The binder, an antibody Fv, covers a patch of a DUF6894 domain-containing protein made up of a loop, one face of a helix and parts of the neighbouring strands. The loop mixes hydrophobic side chains with an aspartate and two consecutive arginines. The helix offers a histidine and another arginine beside a run of aliphatic residues.

Target sequence: MTQVFFHCSNDDEILIDRRGTSVCDLSEARDHATRVMHALISAETEEDWRDWVLHVADDLDEEIFAVPFSSVLGPMH

Starting design: VH: QVQLQQWGAGLLKPSETLSLTCAVYGGSFVVVTLSWIRQPPGKGLEWIGEIDFSGGTNYNPSLKSRVTMSVDTSKNQFSLKVSSVTAADTAVYFCARADMFDIDSNVWGKGTTVTVSS VL: QSVLTQPPSASGTPGQRVSISCSGSSSNIGLFFVWWYQQLPGTAPKLLIFANNQRPSGVPDRFSGSKSGTSASLAISGLRSEDEADYYCAATDSDSNMTVFGTGTKVTVL

Co-folded model of the target and the binder:
């Protein structure tokens, strides 16, 4: 298992994941990334997530992969 | 300014079920982990379990057969049940909240003293 | 590993530096971040250090954390009487799939 971080950014802002999440492999990291994005989209915020990107990084701040929020936003966004 | 309030019965007899509730006030609606931790008198901290943002539970293996946690998102509350208690379950029980993006909202409840009579 | 090992006590006089070790294994500290909690007498624990060496708002910089291999350390420089408390390390453990706490260290200011 390894610890990964789910940071979010757009052109103006960054949300730093200060907790981290333990994952066994890349597939689990991708599943968790999807769940994080859905949770943020469903929160009672006024944020427009269309221009945001989720960055999955290791404990050395090395990016493993990135996922645009648009990839989980349906046509109703 | 996240605050936790916890409550439940503090005095139990052996074989009864411990039931505690923790309410979350002032917290954001972002991804959180909700936990229960206990501390026997004069001893260290023992992790009981947690609920993550996917609704999944994860329990201390030594307690798993007796532990159930639940969440009521409409009330911003989460609960702990420990069945078949014995004197070994006597402890102060803490609830805790960890926010993925706001480390300053990582807070613990004040604790509930639970005594299981011998 | 269901527990991280800490010395039961540590002491110093005001102004001194005190260090607390936290010994784990490749299944916990070797893989995951270390967290430190301060528990003042009669109170709930408070987060003191997160992600090995980072401080939440309001925690003075005289508290510092480090990690090497399967061990971690908390250092308190400029020791003050209000630092008299119990200190616990914590980490995820992959073998038991749970959070494990250290055995706790009582810091006494002489």

All structures and effects on binding described here are computed, not measured. Binder residues are marked heavy or light, and numbering runs sequentially along each chain instead of following an antibody scheme. Each candidate makes one replacement in the running best, initially the starting design, and is compared with it.

## Candidate 1: heavy Met100→Ile

Heavy Met100, in CDR-H3, lies against target Asp17 and Val36 and shares a backbone-to-backbone hydrogen bond with target Arg18. With isoleucine here, the candidate is a far poorer predicted binder and is set aside. It cannot be placed reliably on the target, so its contacts are unknown. Isoleucine is shorter and branches next to the backbone, which may keep it out of a space that flexible methionine can enter.

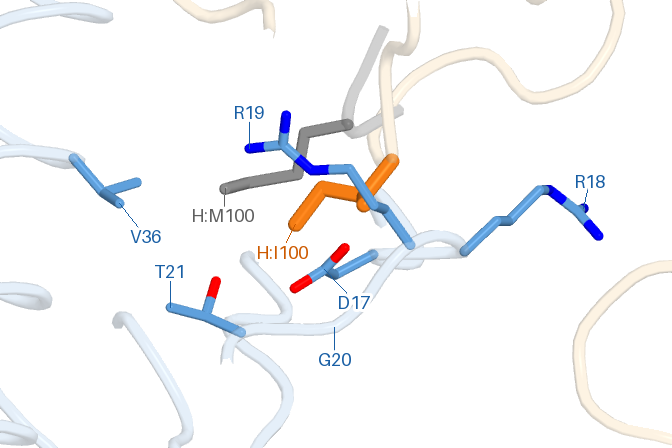
Heavy Met100→Ile laid onto the earlier pose, with the old side chain gray, the new one orange and target residues, including Asp17, Arg18 and Val36, blue. Here and below, any dashes link polar atoms that lie close in one sampled model; only those that persist from model to model count as bonds in the text.

## Candidate 2: heavy Phe29→Asn

Asparagine replaces heavy Phe29, a CDR-H1 residue that only grazes target Ala43. Predicted affinity falls, and the starting design remains the running best. No dependable pose emerges, and so faint a contact hardly explains the loss. The ring may instead help hold CDR-H1 in shape, a job that a small polar side chain would do poorly.

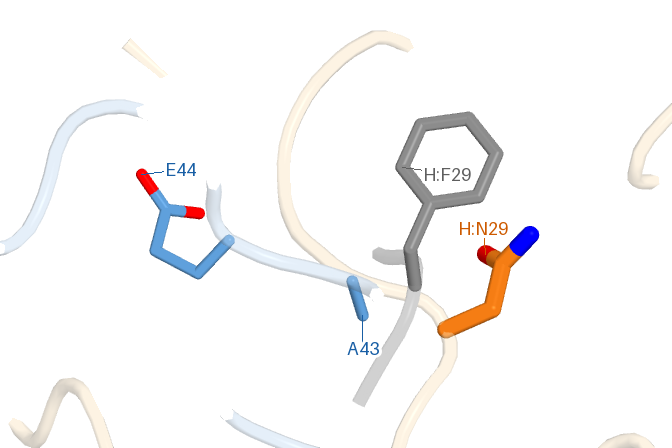
Heavy Phe29→Asn with target Ala43 and Glu44.

## Candidate 3: heavy Gly56→Ile

Heavy Gly56, in CDR-H2, has no side chain and makes no lasting contact with the target. Changing it to isoleucine raises predicted affinity greatly, and this candidate becomes the running best. The new side chain rests against target Arg35 on the helix. Arginine has a hydrocarbon stretch below its charged tip, and isoleucine probably supplies a nonpolar partner for it where glycine offers nothing.

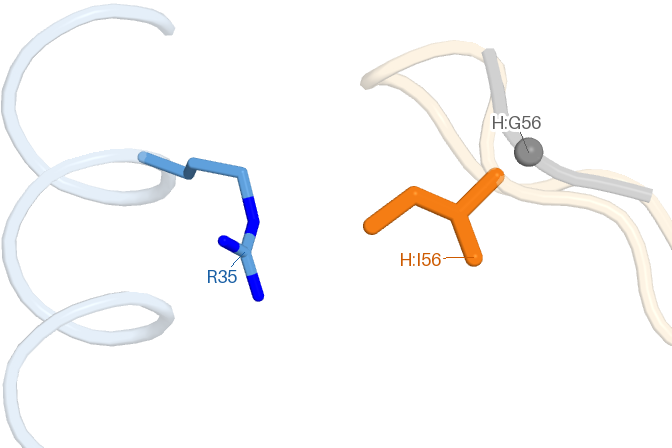
Heavy Gly56→Ile with target Arg35.

## Candidate 4: heavy Val30→Leu

In the running best, heavy Val30 of CDR-H1 nestles against target Ala39, Leu40 and Ala43, around the end of the helix. The candidate with leucine here comes out far behind in the prediction, so valine stays. Leucine keeps only a glancing contact with target Leu40. Although it is also hydrophobic, its extra length probably stops it from settling against this surface.

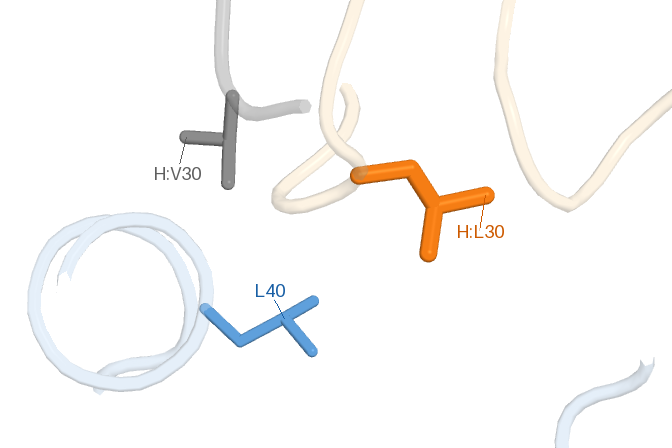
Heavy Val30→Leu with target Leu40, the earlier binder laid onto the new pose.

## Candidate 5: heavy Phe101→Arg

Heavy Phe101, in CDR-H3, contacts target Leu15, Ile16 and Asp17 in the loop and Leu40 on the helix. With arginine in its place, the design is predicted to bind much worse and is dropped. Its position on the target is uncertain. Despite the nearby aspartate, the site is mostly hydrophobic, and partly burying a charge there is likely to be costly.

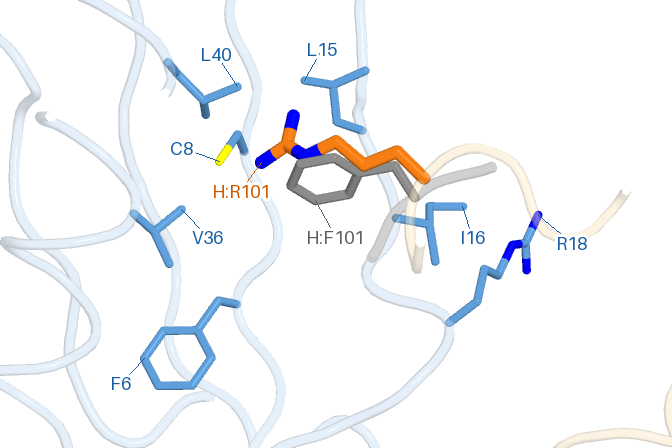
Heavy Phe101→Arg laid onto the earlier pose, with target residues including Leu15, Ile16 and Leu40.

## Candidate 6: heavy Ile56→Ser

Serine replaces heavy Ile56, which leans on target Arg35. Predicted affinity falls steeply, and isoleucine is retained. The serine candidate yields no trustworthy pose. Since both glycine and serine trail isoleucine, this position seems to need nonpolar bulk, for which a small hydroxyl-bearing side chain is no substitute.

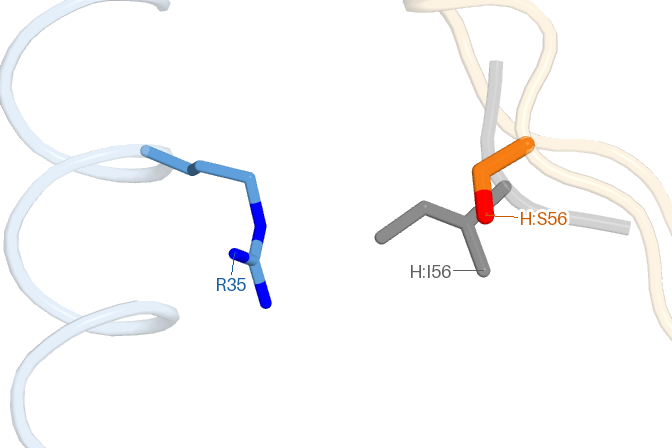
Heavy Ile56→Ser laid onto the earlier pose, with target Arg35.

## Candidate 7: heavy Met100→Leu

Leucine takes the place of heavy Met100, which still touches target Asp17 and Val36 and bonds through its backbone to target Arg18. This is a much poorer predicted binder, and it is not carried forward. The model settles on no clear arrangement of the complex. Leucine branches farther from the backbone than isoleucine does, so the slender, unbranched shape of methionine may be what matters.

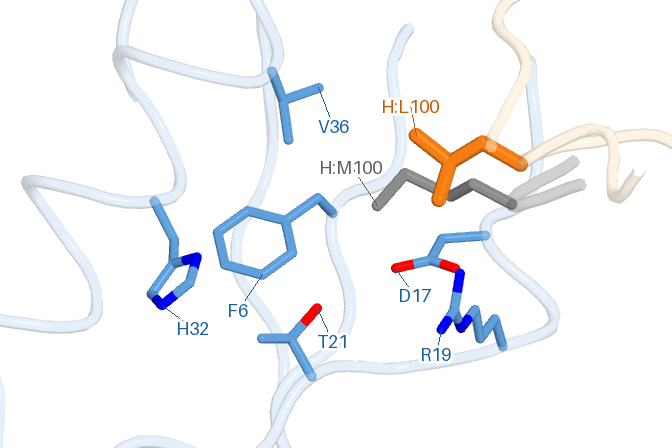
Heavy Met100→Leu with target residues including Phe6, Asp17 and Val36.

## Candidate 8: heavy Met100→Ile

Isoleucine again replaces heavy Met100, the partner of target Asp17, Arg18 and Val36, this time in a design carrying heavy Ile56. The candidate comes out far behind in the prediction, leaving the running best unchanged. Once more there is no reliable pose. The added contact in CDR-H2 apparently cannot make up for losing methionine in CDR-H3.

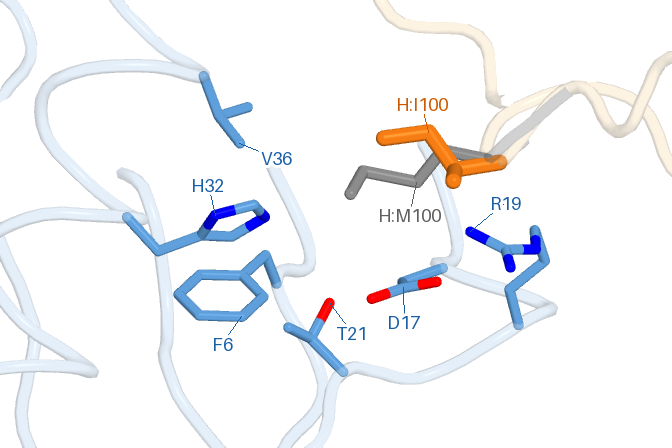
Heavy Met100→Ile laid onto the earlier pose, with target residues including Phe6, Asp17 and Val36.

## Candidate 9: heavy Val30→Phe

Heavy Val30, seated against target Ala39, Leu40 and Ala43, becomes phenylalanine. The design is predicted to bind worse, and valine is kept. The ring only brushes the two target alanines and no longer engages Leu40. The penalty is smaller than with leucine, so it does not simply track size, but both larger residues appear to fit less closely than valine.

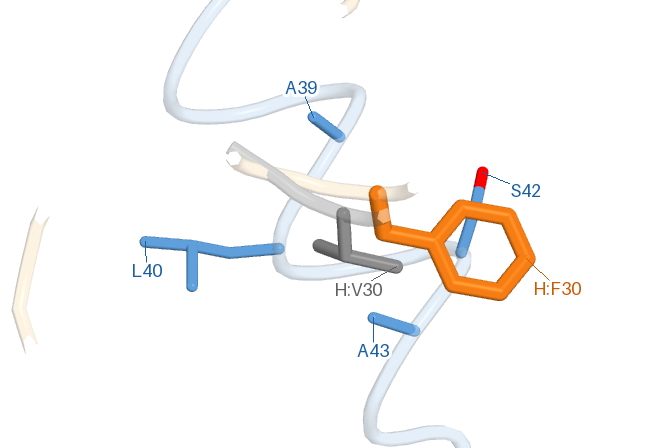
Heavy Val30→Phe with target Ala39, Leu40, Ser42 and Ala43.

## Candidate 10: heavy Phe53→Thr

Heavy Phe53, in CDR-H2, spreads across target His32, Arg35, Val36 and Ala39 on the helix. Threonine here brings a large fall in predicted affinity and is not adopted. The resulting complex is too uncertain to read contacts from. A short, partly polar side chain presumably cannot span successive helical turns as the ring does.

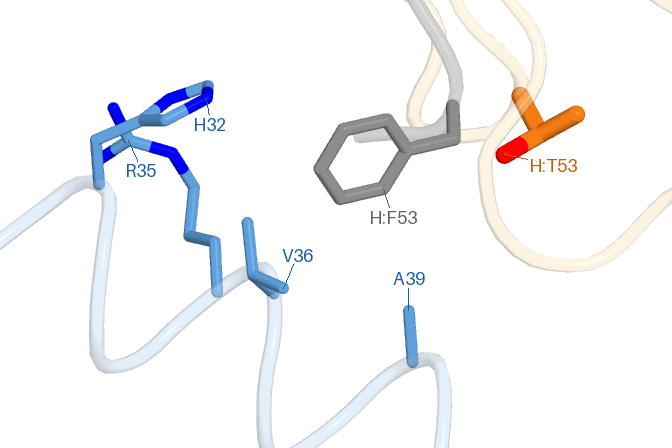
Heavy Phe53→Thr laid onto the earlier pose, with target His32, Arg35, Val36 and Ala39.

## Candidate 11: light Phe33→Ser

Light Phe33, in CDR-L1, touches target Phe5 and has a backbone hydrogen bond with target Gln3. Replacing it with serine leaves predicted affinity about level, and the running best stands. The hydrogen bond survives, while the contact with target Phe5 disappears. This suggests that the ring contributes little overall.

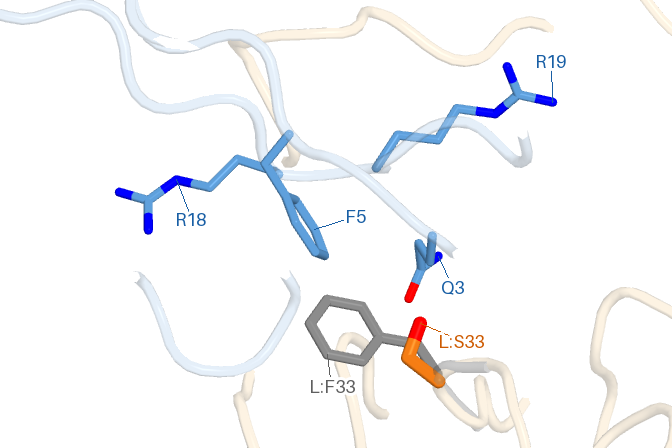
Light Phe33→Ser with target Gln3, Phe5, Arg18 and Arg19.

## Candidate 12: heavy Glu50→Pro

Proline replaces heavy Glu50, which sits at the start of CDR-H2 in marginal contact with target Arg19. The candidate is predicted to bind far worse and is discarded. No convincing pose is found. Proline removes a negative charge near the arginine, and its rigid ring and missing backbone NH may also distort the base of the CDR. This replacement cannot separate the two effects.

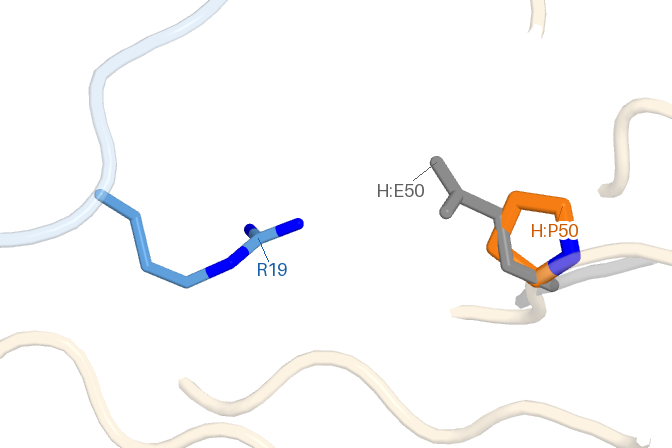
Heavy Glu50→Pro laid onto the earlier pose, with target Arg19.

## Candidate 13: light Phe33→Asp

Light Phe33, with its ring on target Phe5 and its backbone hydrogen bond to target Gln3, now becomes aspartate. The candidate comes out ahead in the prediction and takes over as the running best. Aspartate only skims those two residues, so direct contacts do not explain the gain. Because serine makes little difference, the negative charge is a likelier cause than removal of the ring. It may complement nearby target Arg18 and Arg19, although no salt bridge from it is seen.

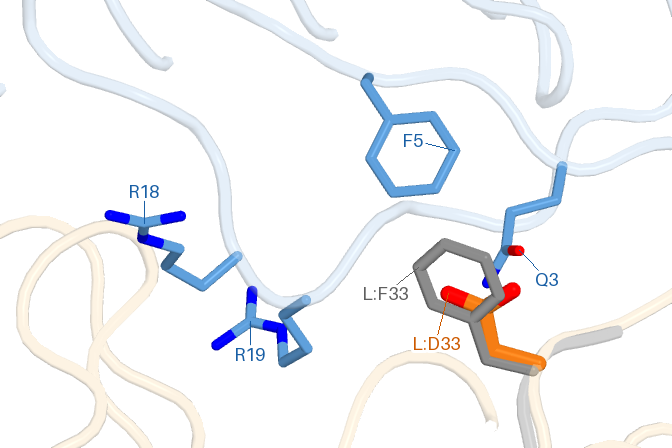
Light Phe33→Asp with target Gln3, Phe5, Arg18 and Arg19.

## Candidate 14: heavy Met100→Leu

With light Asp33 in place, leucine again replaces heavy Met100, which contacts target Asp17 and Val36 and the backbone of Arg18. Predicted affinity falls sharply, so methionine remains. This time the contacts can be read: leucine keeps target Asp17 and the backbone hydrogen bond but loses target Val36. Elsewhere, light Asn97 gains a contact with target Met1. The pattern suggests that methionine matters because it reaches from the target loop across to the helix.

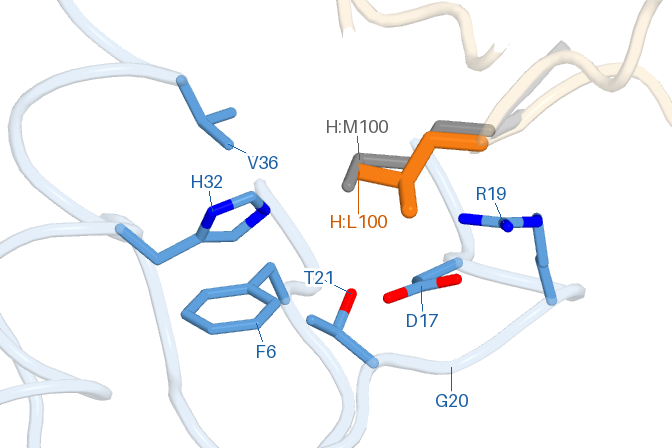
Heavy Met100→Leu with target residues including Phe6, Asp17, His32 and Val36.

## Candidate 15: heavy Phe101→Lys

Lysine replaces heavy Phe101 amid target Leu15, Ile16, Asp17 and Leu40. The result is a far poorer predicted binder, and phenylalanine stays. How this candidate would sit on the target is unresolved. As with arginine, a flexible chain with a positive tip seems a poor match for the hydrophobic patch that the ring covers.

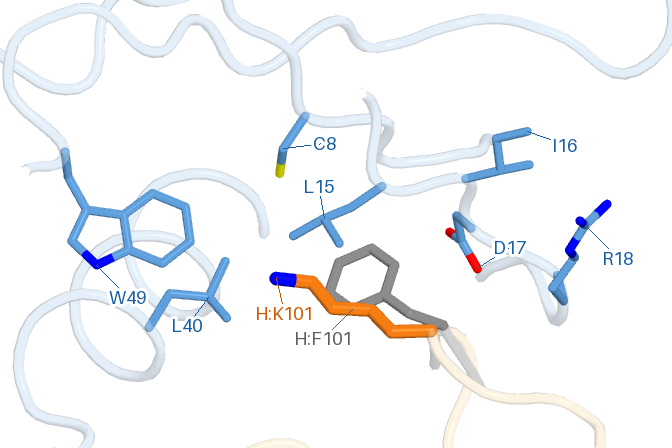
Heavy Phe101→Lys laid onto the earlier pose, with target residues including Leu15, Ile16, Asp17 and Leu40.

## Candidate 16: heavy Thr33→Tyr

Heavy Thr33, in CDR-H1, both touches and hydrogen-bonds to target Arg19. With tyrosine here, the design is predicted to bind better and becomes the running best. Tyrosine still lies against target Arg19, but its hydrogen bond goes to target His32. The longer side chain probably helps by engaging loop and helix together, offering a ring to the arginine and a hydroxyl to the histidine.

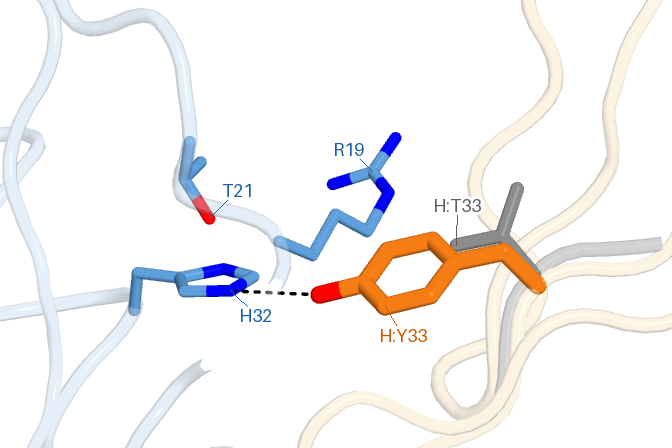
Heavy Thr33→Tyr with target Arg19, Thr21 and His32.

## Candidate 17: light Asn97→Ile

Isoleucine replaces light Asn97, a CDR-L3 residue that just reaches target Met1. Predicted affinity is essentially unchanged, and the replacement is not kept. Isoleucine makes fuller contact with target Met1, as does light Phe32, and heavy Ser54 now meets target Arg35. The contacts alone do not explain the tie, although a chain terminus is often mobile and may offer little reward for packing.

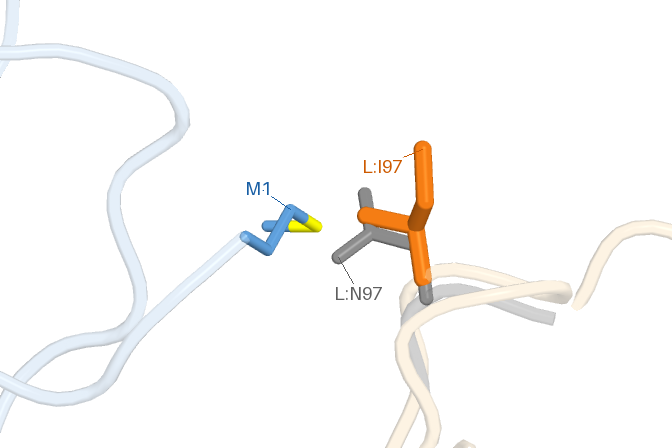
Light Asn97→Ile with target Met1.

## The overall best

Candidate 16 ranks highest in the series, with this sequence: VH: QVQLQQWGAGLLKPSETLSLTCAVYGGSFVVVYLSWIRQPPGKGLEWIGEIDFSGITNYNPSLKSRVTMSVDTSKNQFSLKVSSVTAADTAVYFCARADMFDIDSNVWGKGTTVTVSS VL: QSVLTQPPSASGTPGQRVSISCSGSSSNIGLFDVWWYQQLPGTAPKLLIFANNQRPSGVPDRFSGSKSGTSASLAISGLRSEDEADYYCAATDSDSNMTVFGTGTKVTVL

It carries heavy Gly56→Ile, light Phe33→Asp and heavy Thr33→Tyr. It is a far better predicted binder than the starting design, and its interface is modelled with confidence.

In that model, target Arg19 is held by heavy Tyr33, light Trp35 and a salt bridge from heavy Glu50, while target Arg18 lies against heavy Ile103 and light Phe50. Heavy Met100 also reaches target Phe6, and heavy Val31 rests on target Val36 and Leu40. Light Phe32 meets target Gln3 and Ser22, and light Ser94 touches target Met1.

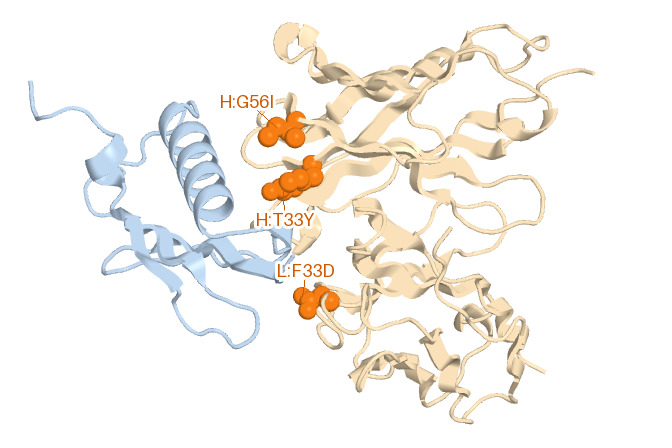
The whole final complex, with the target pale blue, the binder pale orange and the side chains that differ from the start as orange spheres.

## What this target wants from a binder

The predictions favor a hydrophobic heavy-chain core that joins the target's loop to its helix. That means long, unbranched methionine at heavy 100, phenylalanine at heavy 101 and heavy 53, and compact valine at heavy 30. Around this core they favor a bulky nonpolar residue at heavy 56 against target Arg35, and tyrosine at heavy 33 to link target Arg19 and His32. Heavy Glu50 and Phe29 are best retained, though each is compared with only one alternative. On the light chain, aspartate is preferred at position 33, while added packing on target Met1 brings no evident gain.

The replacements to avoid, as predicted, are branched residues at heavy 100, positive charges at heavy 101, larger side chains at heavy 30, small polar residues at heavy 29, 53 or 56, and proline at heavy 50. Even swaps between similar hydrophobic residues can carry a large predicted cost, so the core appears to need a matching shape as well as nonpolar chemistry.